Variants of a minibinder against an oxidoreductase subunit

The target is a putative oxidoreductase, FAD-binding subunit, from Bacteria, and its sequence is: MALPAGPMIALTAALDGTCLLRRPDGGERRLPVTEFILGPQRTALASGEILRGIDIPASALRRRTAFRRITLSPEGRSGALVIGTRDRAGAFALTVTASTPRPVQLPFAAVPTAAALQQAIAAAIPEDGWYDDVHGAPDWRRHVTGRLAEEIREELAR
The 64-residue minibinder that serves as the first parent sequence is: MSDDDDDTVRILFTPDEPKGTIDITVILPDDDDEEDRYYKKRFVKLLEEMNDGDFTFRVKFKTN

Modelled complex:
């Protein structure tokens, strides 16, 4: 039985989602979605636990939300999946997934300039921080992530 | 400081054991506010657009 698809995890992470985990002894625990994903094929799910669901604050639904995704093939897994949000106060956040082993979030007080966005991505995701597998090489993933992030920045700036 | 109770959108995962798949149930706060209805519908649309085709969505509103 598979976990929820990566895109659903990415969107719920961008919207401040919280995982609801049920333990084998019947207890429950909560964990931010961004802390649930630990790496490729790795989650914070302990032996015998199940992921019951994800809670999202209803107020998060009022954020303007944009996403971009790229794959090497129609049936392949994403090489990059990037989500941006802008709230009513103007705060912007970028959530990078798929091109990194675990989600990376970049908050900004306002929609950044193009240069500031790219600098923040490079600072947050070092050269060895890009995922490397059959679905995309690190340099390609870095390149497309930057392009998709700029498209999102332009969309949410308007 | 938010004095307002912020309702919760809950996404529940229910195994469909005969099919070996997972059903997704989205529980939205029941609101008559048209603005909230707009954002709730947009969220469901985003989930559907981001779905890789592996999930069936059922949307439920909380009852008053």
């Amino acid at each position: 039985m598979a976990l929820p698809a990566g895109p659903m995890i990415a969107l719920t992470a961008a919207l401040d989602g919280t995982c609801l985990l049920r333990r084998p002894d019947g207890g429950e625990r909560r964990l931010p979605v961004t802390e649930f994903i630990l790496g490729p094929q790795r989650t914070a799910l302990a032996s015998g636990e199940i992921l019951r669901g994800i809670d999202i604050p209803a107020s998060a639904l009022r954020r303007r939300t944009a996403f971009r995704r790229i794959t090497l093939s129609p049936e392949g897994r994403s090489g990059a999946l990037v989500i941006g949000t802008r709230d009513r106060a103007g705060a912007f956040a970028l959530t990078v997934t798929a091109s990194t082993p675990r989600p990376v979030q970049l908050p900004f007080a306002a929609v950044p300039t193009a240069a500031a966005l790219q600098q923040a991505i490079a600072a947050a995701i070092p050269e060895d921080g890009w995922y490397d597998d059959v679905h995309g090489a690190p340099d390609w993933r870095r390149h497309v992530t930057g392009r998709l992030a700029e498209e999102i920045r332009e969309e949410l700036a308007r | 400081m938010s004095d307002d109770d912020d309702d919760t959108v809950r996404i529940l995962f229910t195994p469909d054991e005969p099919k070996g798949t997972i059903d997704i149930t989205v529980i939205l706060p029941d609101d008559d506010d048209e603005e909230d209805r707009y954002y709730k519908k947009r969220f469901v649309k985003l989930l559907e657009e981001m779905n890789d085709g592996d999930f069936t969505f059922r949307v439920k509103f909380k009852t008053n």
Structures and outcomes here are all computed by a structure prediction model, not measured, and real binding may differ.

Does changing valine 9 to histidine together with methionine 50 to leucine leave the predicted affinity of the binder intact?

Result: No, predicted affinity drops, and by a large margin. The parent sequence stays as it is. His9, on the first strand, keeps its backbone pairing with target Ile56 and its contacts with target Ala58 and Leu61. Leu50, on the helix, keeps target Leu11 and Phe67 but trades Pro7 and Ile83 for Leu81. A polar histidine may suit this greasy patch poorly, though the two substitutions are not separated.

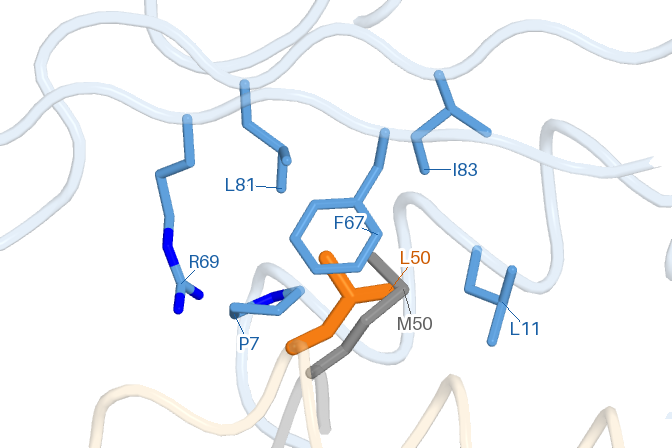
Methionine 50 to leucine, with the old side chain in gray, the new one in orange and target residues including Leu11, Phe67 and Ile83 in blue. Only one of the repeated predictions is pictured each time, with dashes for its possible hydrogen bonds; only those that persist from model to model count as bonds in the text.

How does the variant with methionine 50 to glycine and aspartate 52 to alanine look for binding?

Result: Unremarkable, with predicted binding about unchanged, so the parent sequence stays. Met50 rests against target Pro7, Leu11, Phe67 and Ile83; Gly50 gives all of that up and keeps only its backbone hydrogen bond to target Arg69. In the loop after the helix, Asp52 brushes Arg69, and Ala52 brushes Arg69 and Pro7. The contacts do not explain why so large a loss of side chain costs so little.

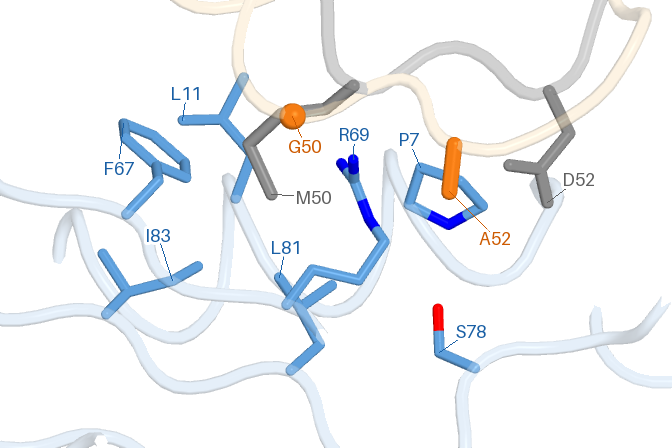
Methionine 50 to glycine and aspartate 52 to alanine, near target Pro7, Leu11, Phe67 and Arg69.

I was wondering whether you might tell me if changing lysine 40 to arginine and leucine 47 to aspartate makes this a weaker binder of the target, by prediction.

Result: Not weaker, just about equivalent in the prediction. The parent sequence stays. Leu47 sits on the helix against target Met8 and Leu11, and Asp47 touches neither. Lys40 only grazes target Leu61, and Arg40 loses even that. Elsewhere, binder Pro15 and Ile22 gain contacts with target Ala2, and Ile22 also reaches target Leu3. These new contacts may offset the loss of a greasy side chain at 47.

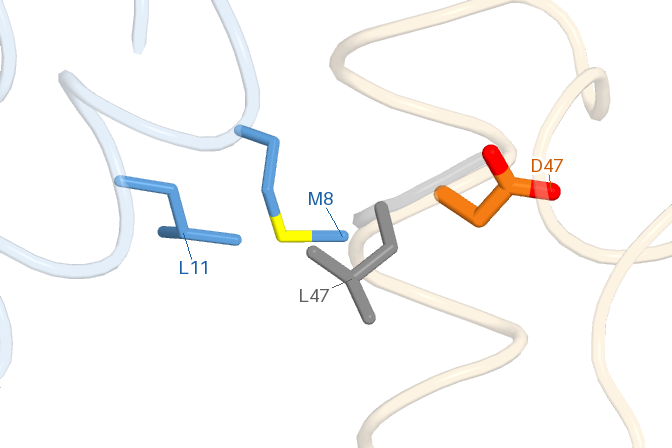
Leucine 47 to aspartate, near target Met8 and Leu11.

Is the predicted effect of methionine 1 to leucine, phenylalanine 13 to leucine and asparagine 51 to aspartate on affinity positive, negative or null?

Result: Positive; the variant is predicted to bind better. All three substitutions carry forward into the new parent sequence. Phe13, on the first strand, packs against target Pro4, Met8, Leu51, Gly53 and Ile54 and pairs its backbone with Arg52; Leu13 keeps only Pro4. Residue 1 touches nothing before or after. Asp51, at the helix end, now brushes target Arg69, where its negative charge may help. The contacts otherwise shrink, so they do not account for the gain, and no single substitution can claim it.

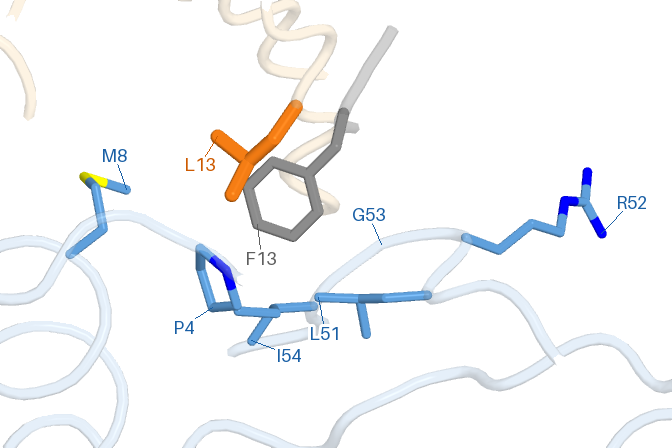
Phenylalanine 13 to leucine, near target Pro4, Met8, Leu51, Arg52 and Ile54.

In terms of predicted binding, is the variant with isoleucine 11 to leucine and tyrosine 39 to aspartate an improvement or a regression over the parent sequence?

Result: A regression, with weaker binding predicted; the parent sequence stays. Leu11 holds on to everything Ile11 has, namely the backbone pairing with target Ile54 and the packing on Ile56. Tyr39, on the helix, packs on target Ala58 and Leu61, while Asp39 makes no steady contact at all. Swapping a large aromatic ring for a small charged group next to greasy residues is a plausible cause, but the pair is tested together.

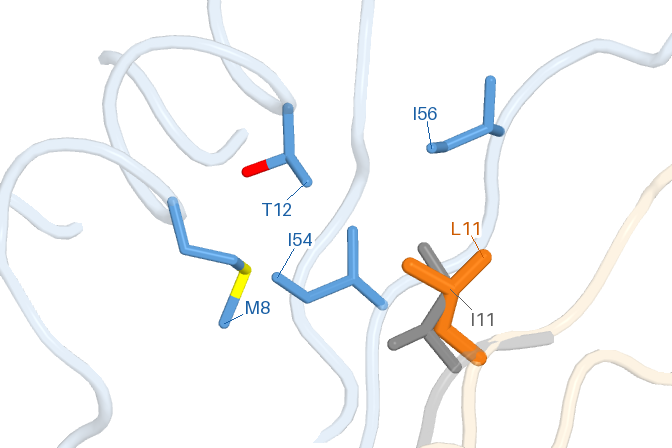
Isoleucine 11 to leucine, near target Met8, Thr12, Ile54 and Ile56.

Determine whether the variant with valine 9 to leucine and glutamate 17 to proline retains, exceeds or falls short of the predicted binding of the parent sequence.

Result: Exceeds it; better binding is predicted, and both substitutions join the parent sequence. Leu9 keeps the backbone pairing and packing with target Ile56 and exchanges Ala58 for Leu61. Residue 17 lies in a loop and touches nothing before or after. The binder also shifts, and Leu13 recovers its backbone pairing with target Arg52 and packs on Leu51. The larger greasy side chain at 9 may suit Ile56 and Leu61, though the proline's share is unknown.

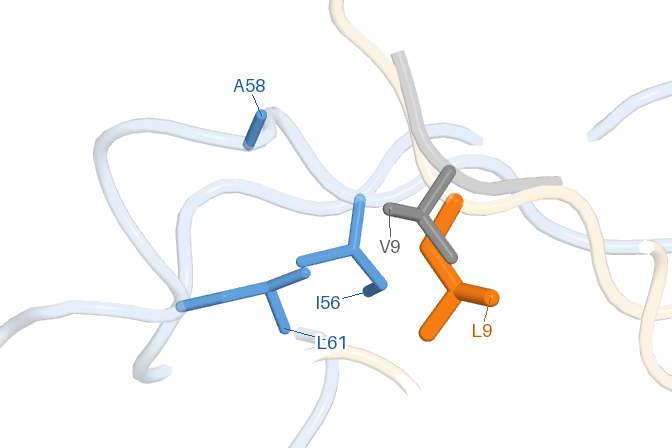
Valine 9 to leucine, near target Ile56, Ala58 and Leu61.

Does changing threonine 8 to glutamine and isoleucine 11 to leucine leave the predicted affinity intact?

Result: Yes, predicted affinity is about intact, and the parent sequence stays. Thr8, at the start of the first strand, only grazes target residues 55 to 58; Gln8 packs more firmly on Asp55 and Ile56. Leu11 keeps the backbone pairing with target Ile54 but loses the side chain's packing there. Leucine and isoleucine are equally greasy and alike in size, which may be why the exchange matters little.

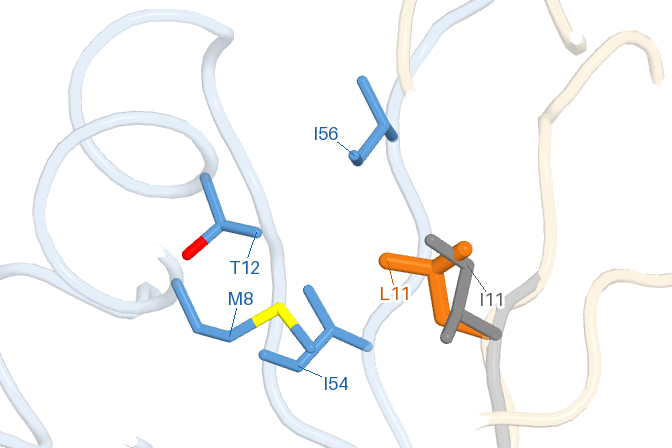
Isoleucine 11 to leucine in the newer parent sequence, near target Met8, Thr12, Ile54 and Ile56.

How does the variant with leucine 12 to glycine and aspartate 54 to tyrosine look for binding?

Result: Poor; predicted binding deteriorates badly, and the parent sequence stays. Leu12, on the first strand, packs on target Arg52, and Gly12 has no side chain to do so. Asp54, in the loop after the helix, forms a salt bridge with target Arg69, and Tyr54 makes no steady contact. The backbone hydrogen bond from Asp51 to Arg69 goes too. Losing a negative charge beside an arginine probably hurts, but the share of each substitution is unclear.

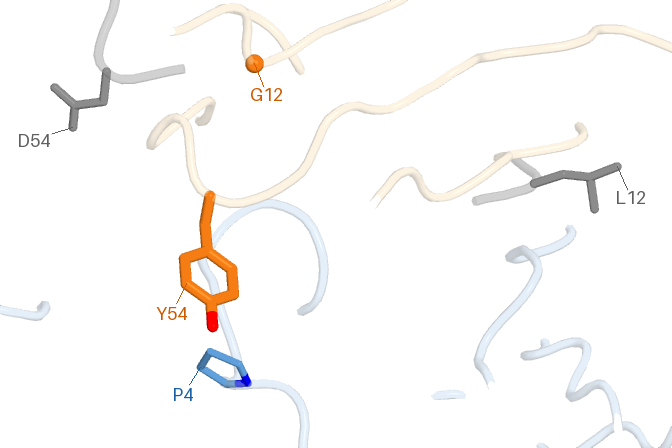
Leucine 12 to glycine and aspartate 54 to tyrosine, with the old binder laid onto the new pose, near target Pro4.

I was wondering whether you might tell me if changing glutamate 34 to proline and phenylalanine 55 to tryptophan makes this a weaker binder of the target, by prediction.

Result: Not weaker, just about equivalent in the prediction. The parent sequence stays. Phe55, in the loop after the helix, packs on target Ala5; Trp55 does the same and adds Pro7. Residue 34 touches nothing either way. The salt bridge between binder Asp36 and target Arg62 disappears, as does Tyr39's packing on Arg62. One large aromatic replaces another at 55, which may explain why that site copes.

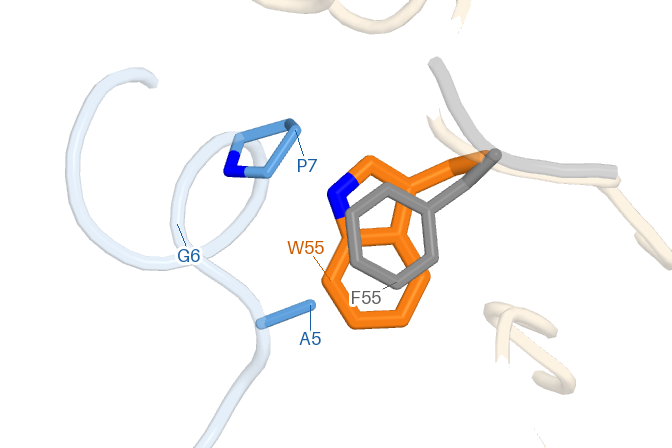
Phenylalanine 55 to tryptophan, near target Ala5, Gly6 and Pro7.

Is the predicted effect of isoleucine 11 to leucine with methionine 50 to valine on affinity positive, negative or null?

Result: Null, or close to it, in the prediction; the parent sequence stays. Leu11 keeps its pairing and packing with target Ile54 and adds Ile56. Met50 packs on target Leu11, Phe67 and Ile83, and Val50 keeps the first two, dropping Ile83 for Pro7 and Leu81. Leu13 loses its pairing with target Arg52, while Asp6 gains a hydrogen bond to Ser59. Both substitutions trade one greasy side chain for another, which probably limits the change.

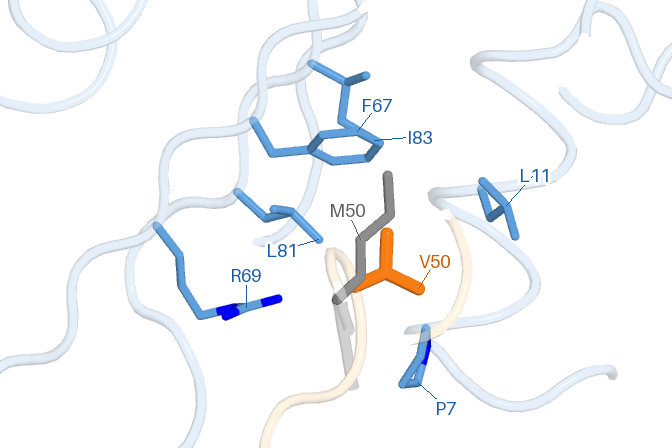
Methionine 50 to valine, near target Pro7, Leu11, Phe67, Leu81 and Ile83.

In terms of predicted binding, is the variant with threonine 8 to phenylalanine, lysine 40 to methionine and aspartate 51 to tryptophan an improvement or a regression over the parent sequence?

Result: A regression, with weaker binding predicted; the parent sequence stays. Phe8 packs on target Asp55, and Met40 grazes target Leu61 just as Lys40 does. Trp51 turns to target Pro7 and loses the backbone hydrogen bond that Asp51 makes to Arg69. The nearby salt bridge from Asp54 to Arg69 is lost as well. Bulky greasy groups beside charged target residues may be a poor match, but three substitutions are mixed here.

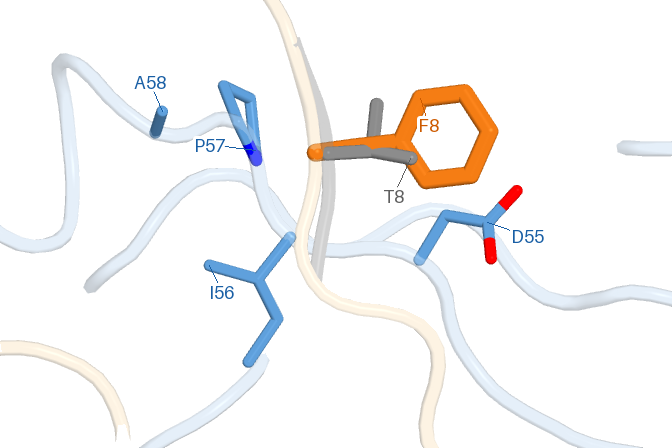
Threonine 8 to phenylalanine, near target Asp55, Ile56, Pro57 and Ala58.

Determine whether the variant with aspartate 54 to glutamate and phenylalanine 55 to tryptophan retains, exceeds or falls short of the predicted binding of the parent sequence.

Result: Retains it, more or less, by prediction; the parent sequence stays. Glu54 has the same charge as Asp54 but a longer side chain, and it gives up the salt bridge with target Arg69 to brush Arg77. Trp55 packs on target Ala5 and Pro7. The salt bridge from Asp36 to Arg62 is also gone. The contacts do not show why two lost salt bridges cost so little, though the added contact at 55 may compensate.

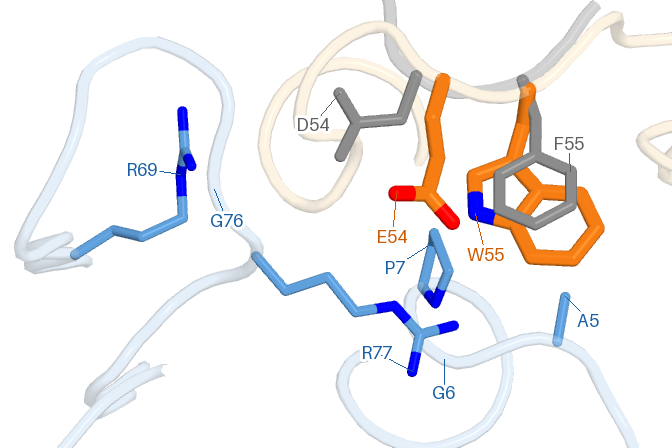
Aspartate 54 to glutamate and phenylalanine 55 to tryptophan, near target Ala5, Pro7, Arg69 and Arg77.

Does changing isoleucine 24 to threonine, aspartate 52 to asparagine and phenylalanine 55 to valine leave the predicted affinity intact?

Result: No, predicted affinity drops, and the parent sequence stays. Thr24, on the second strand, grazes target Met8 as Ile24 does. Asn52 reaches more of the target than Asp52, brushing Arg69, Thr71, Pro74 and Gly76. Val55 only grazes target Ala5, where Phe55 packs. Asp51 and Asp54 both lose their bonds to Arg69. The smaller side chain at 55 may be part of the trouble, but the variant does not isolate it.

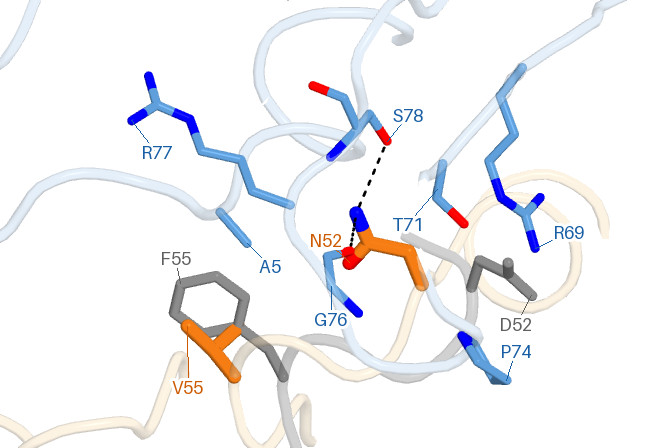
Aspartate 52 to asparagine and phenylalanine 55 to valine, with the old binder laid onto the new pose, near target Ala5, Arg69, Thr71 and Pro74.

How does the variant with isoleucine 11 to phenylalanine, tyrosine 39 to phenylalanine and glutamate 49 to methionine look for binding?

Result: Poor; predicted binding deteriorates, and the parent sequence stays. Yet the contacts at the three sites hold up. Phe11 keeps target Ile54 and adds Ile56, Phe39 still packs on Leu61 and Arg62, and Met49, on the helix, still packs on Phe67. What goes missing lies elsewhere: Leu13's packing on target Arg52 and Asp36's salt bridge with Arg62. These contacts do not clearly explain the drop.

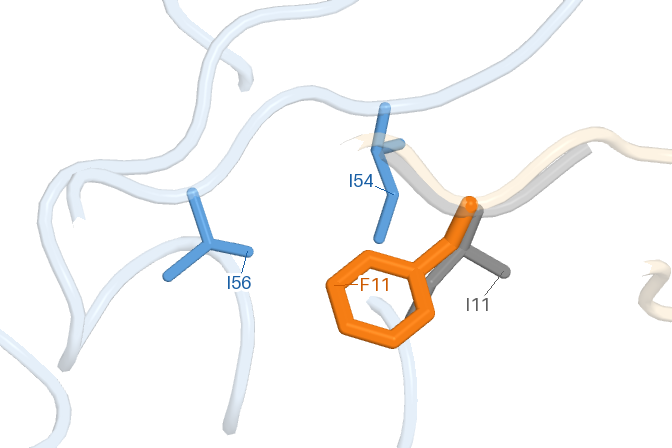
Isoleucine 11 to phenylalanine, near target Ile54 and Ile56.

I was wondering whether you might tell me if changing arginine 10 to leucine, glutamate 49 to glutamine and aspartate 54 to glutamate makes this a weaker binder of the target, by prediction.

Result: Yes, a much weaker binder is predicted, and the parent sequence stays. Arg10, on the first strand, forms a salt bridge with target Asp55 despite lying near the like-charged Arg30. Leu10 merely grazes Leu20, Ile54 and Asp55. Gln49 still packs on target Phe67, while Glu54 loses the salt bridge with Arg69. Leaving Asp55 without its positive partner is a likely contributor, though not an isolated one.

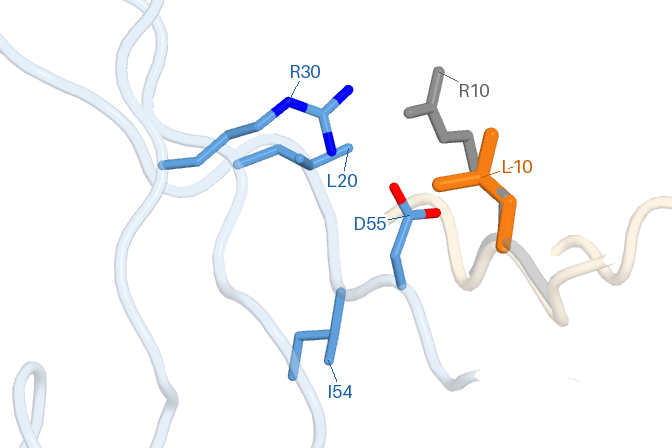
Arginine 10 to leucine, near target Leu20, Arg30, Ile54 and Asp55.

Is the predicted effect of threonine 8 to lysine, aspartate 51 to asparagine and threonine 63 to valine on affinity positive, negative or null?

Result: Null, or nearly so, in the prediction; the parent sequence stays. Lys8 packs on target Asp55, where its positive charge may be welcome. Asn51 loses the backbone hydrogen bond to target Arg69 and only grazes Arg69 and Pro7, and Asp54's salt bridge with Arg69 goes too. Residue 63, near the end of the chain, touches nothing before or after.

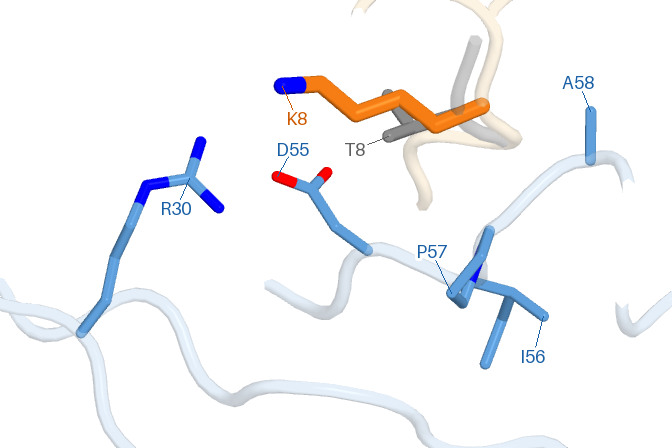
Threonine 8 to lysine, near target Arg30, Asp55, Ile56, Pro57 and Ala58.

In terms of predicted binding, is the variant with isoleucine 11 to aspartate, tyrosine 39 to tryptophan and phenylalanine 43 to histidine an improvement or a regression over the parent sequence?

Result: A regression, with weaker binding predicted in a different pose; the parent sequence stays. Asp11 loses target Ile54 and makes a backbone hydrogen bond to Arg52 instead. Trp39 moves to target Arg63, Arg64 and Thr65. Phe43, on the helix, packs on target Leu11, Leu15, Ile56 and Leu61; His43 keeps Leu15 and Leu61 and gains hydrogen bonds to Leu61's backbone and to Thr65. Polar groups at 11 and 43 may fit this greasy surface badly.

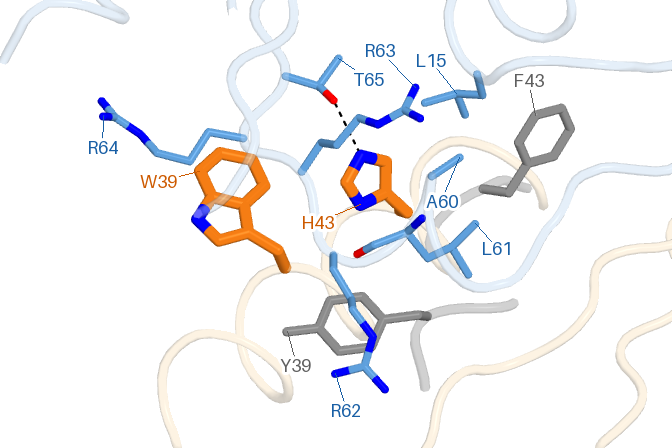
Tyrosine 39 to tryptophan and phenylalanine 43 to histidine, near target Leu15, Leu61, Arg63, Arg64 and Thr65.

Determine whether the variant with methionine 50 to valine and phenylalanine 55 to tryptophan retains, exceeds or falls short of the predicted binding of the parent sequence.

Result: Retains it, about evenly, by prediction; the parent sequence stays. Val50 packs on target Pro7, Leu11, Phe67 and Leu81, and Trp55 on Ala5 and Pro7. Asp36 again loses its salt bridge with target Arg62. Both new side chains remain greasy, which may be why the pair is tolerated.

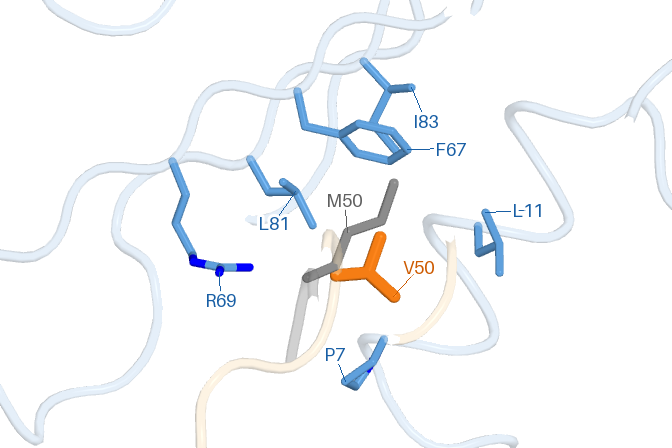
Methionine 50 to valine, near target Pro7, Leu11, Phe67, Leu81 and Ile83.

The best design overall is therefore the parent sequence that carries leucine at 1, 9 and 13, proline at 17 and aspartate at 51. It is predicted to bind far better than the starting minibinder, and the model is confident in its interface. Its sequence is: LSDDDDDTLRILLTPDPPKGTIDITVILPDDDDEEDRYYKKRFVKLLEEMDDGDFTFRVKFKTN

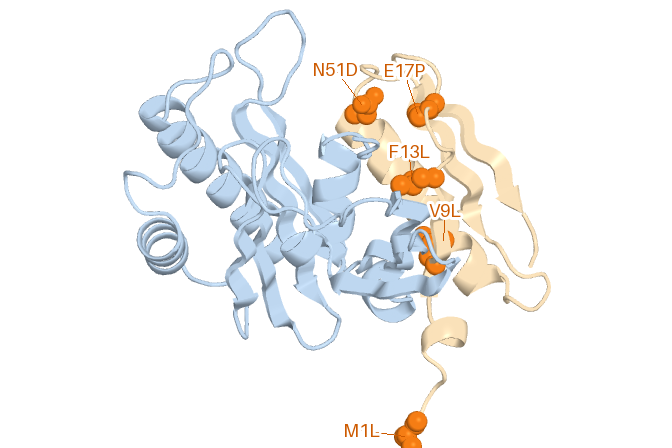
The whole final complex, with the target in pale blue, the binder in pale orange and the side chains that differ from the start as orange spheres.

What does this target want from a binder? The predictions favor a first strand, residues 9 to 13, that pairs with target residues 52 to 56. Position 9 favors a greasy side chain: leucine arrives with a gain, histidine with a large loss, each alongside another substitution. Position 11 accepts leucine or isoleucine, while phenylalanine and aspartate appear only in weaker variants. Arginine at 10 looks worth keeping opposite target Asp55, though its one replacement is tested in company. Position 8 is tolerant of glutamine and lysine, but phenylalanine there comes with a loss.

On the helix, Tyr39 and Phe43 cover target Leu61 and its neighbors. Every variant that changes either is predicted to be weaker, so keeping both is the cautious choice, even though none isolates them. Position 50 is more forgiving, since glycine and valine both hold up; leucine fails only beside histidine 9.

Near target Arg69, negative charge at 51 and 54 looks sensible but not strictly required: asparagine at 51 and, in one pairing, glutamate at 54 are tolerated, whereas tryptophan at 51 and tyrosine at 54 sit in weaker variants. Position 55 favors a large aromatic, phenylalanine or tryptophan, over valine. What the predictions advise against is polar or charged groups facing the greasy patch, and bulky greasy ones facing the arginines, with the reminder that most of these lessons rest on substitutions made together.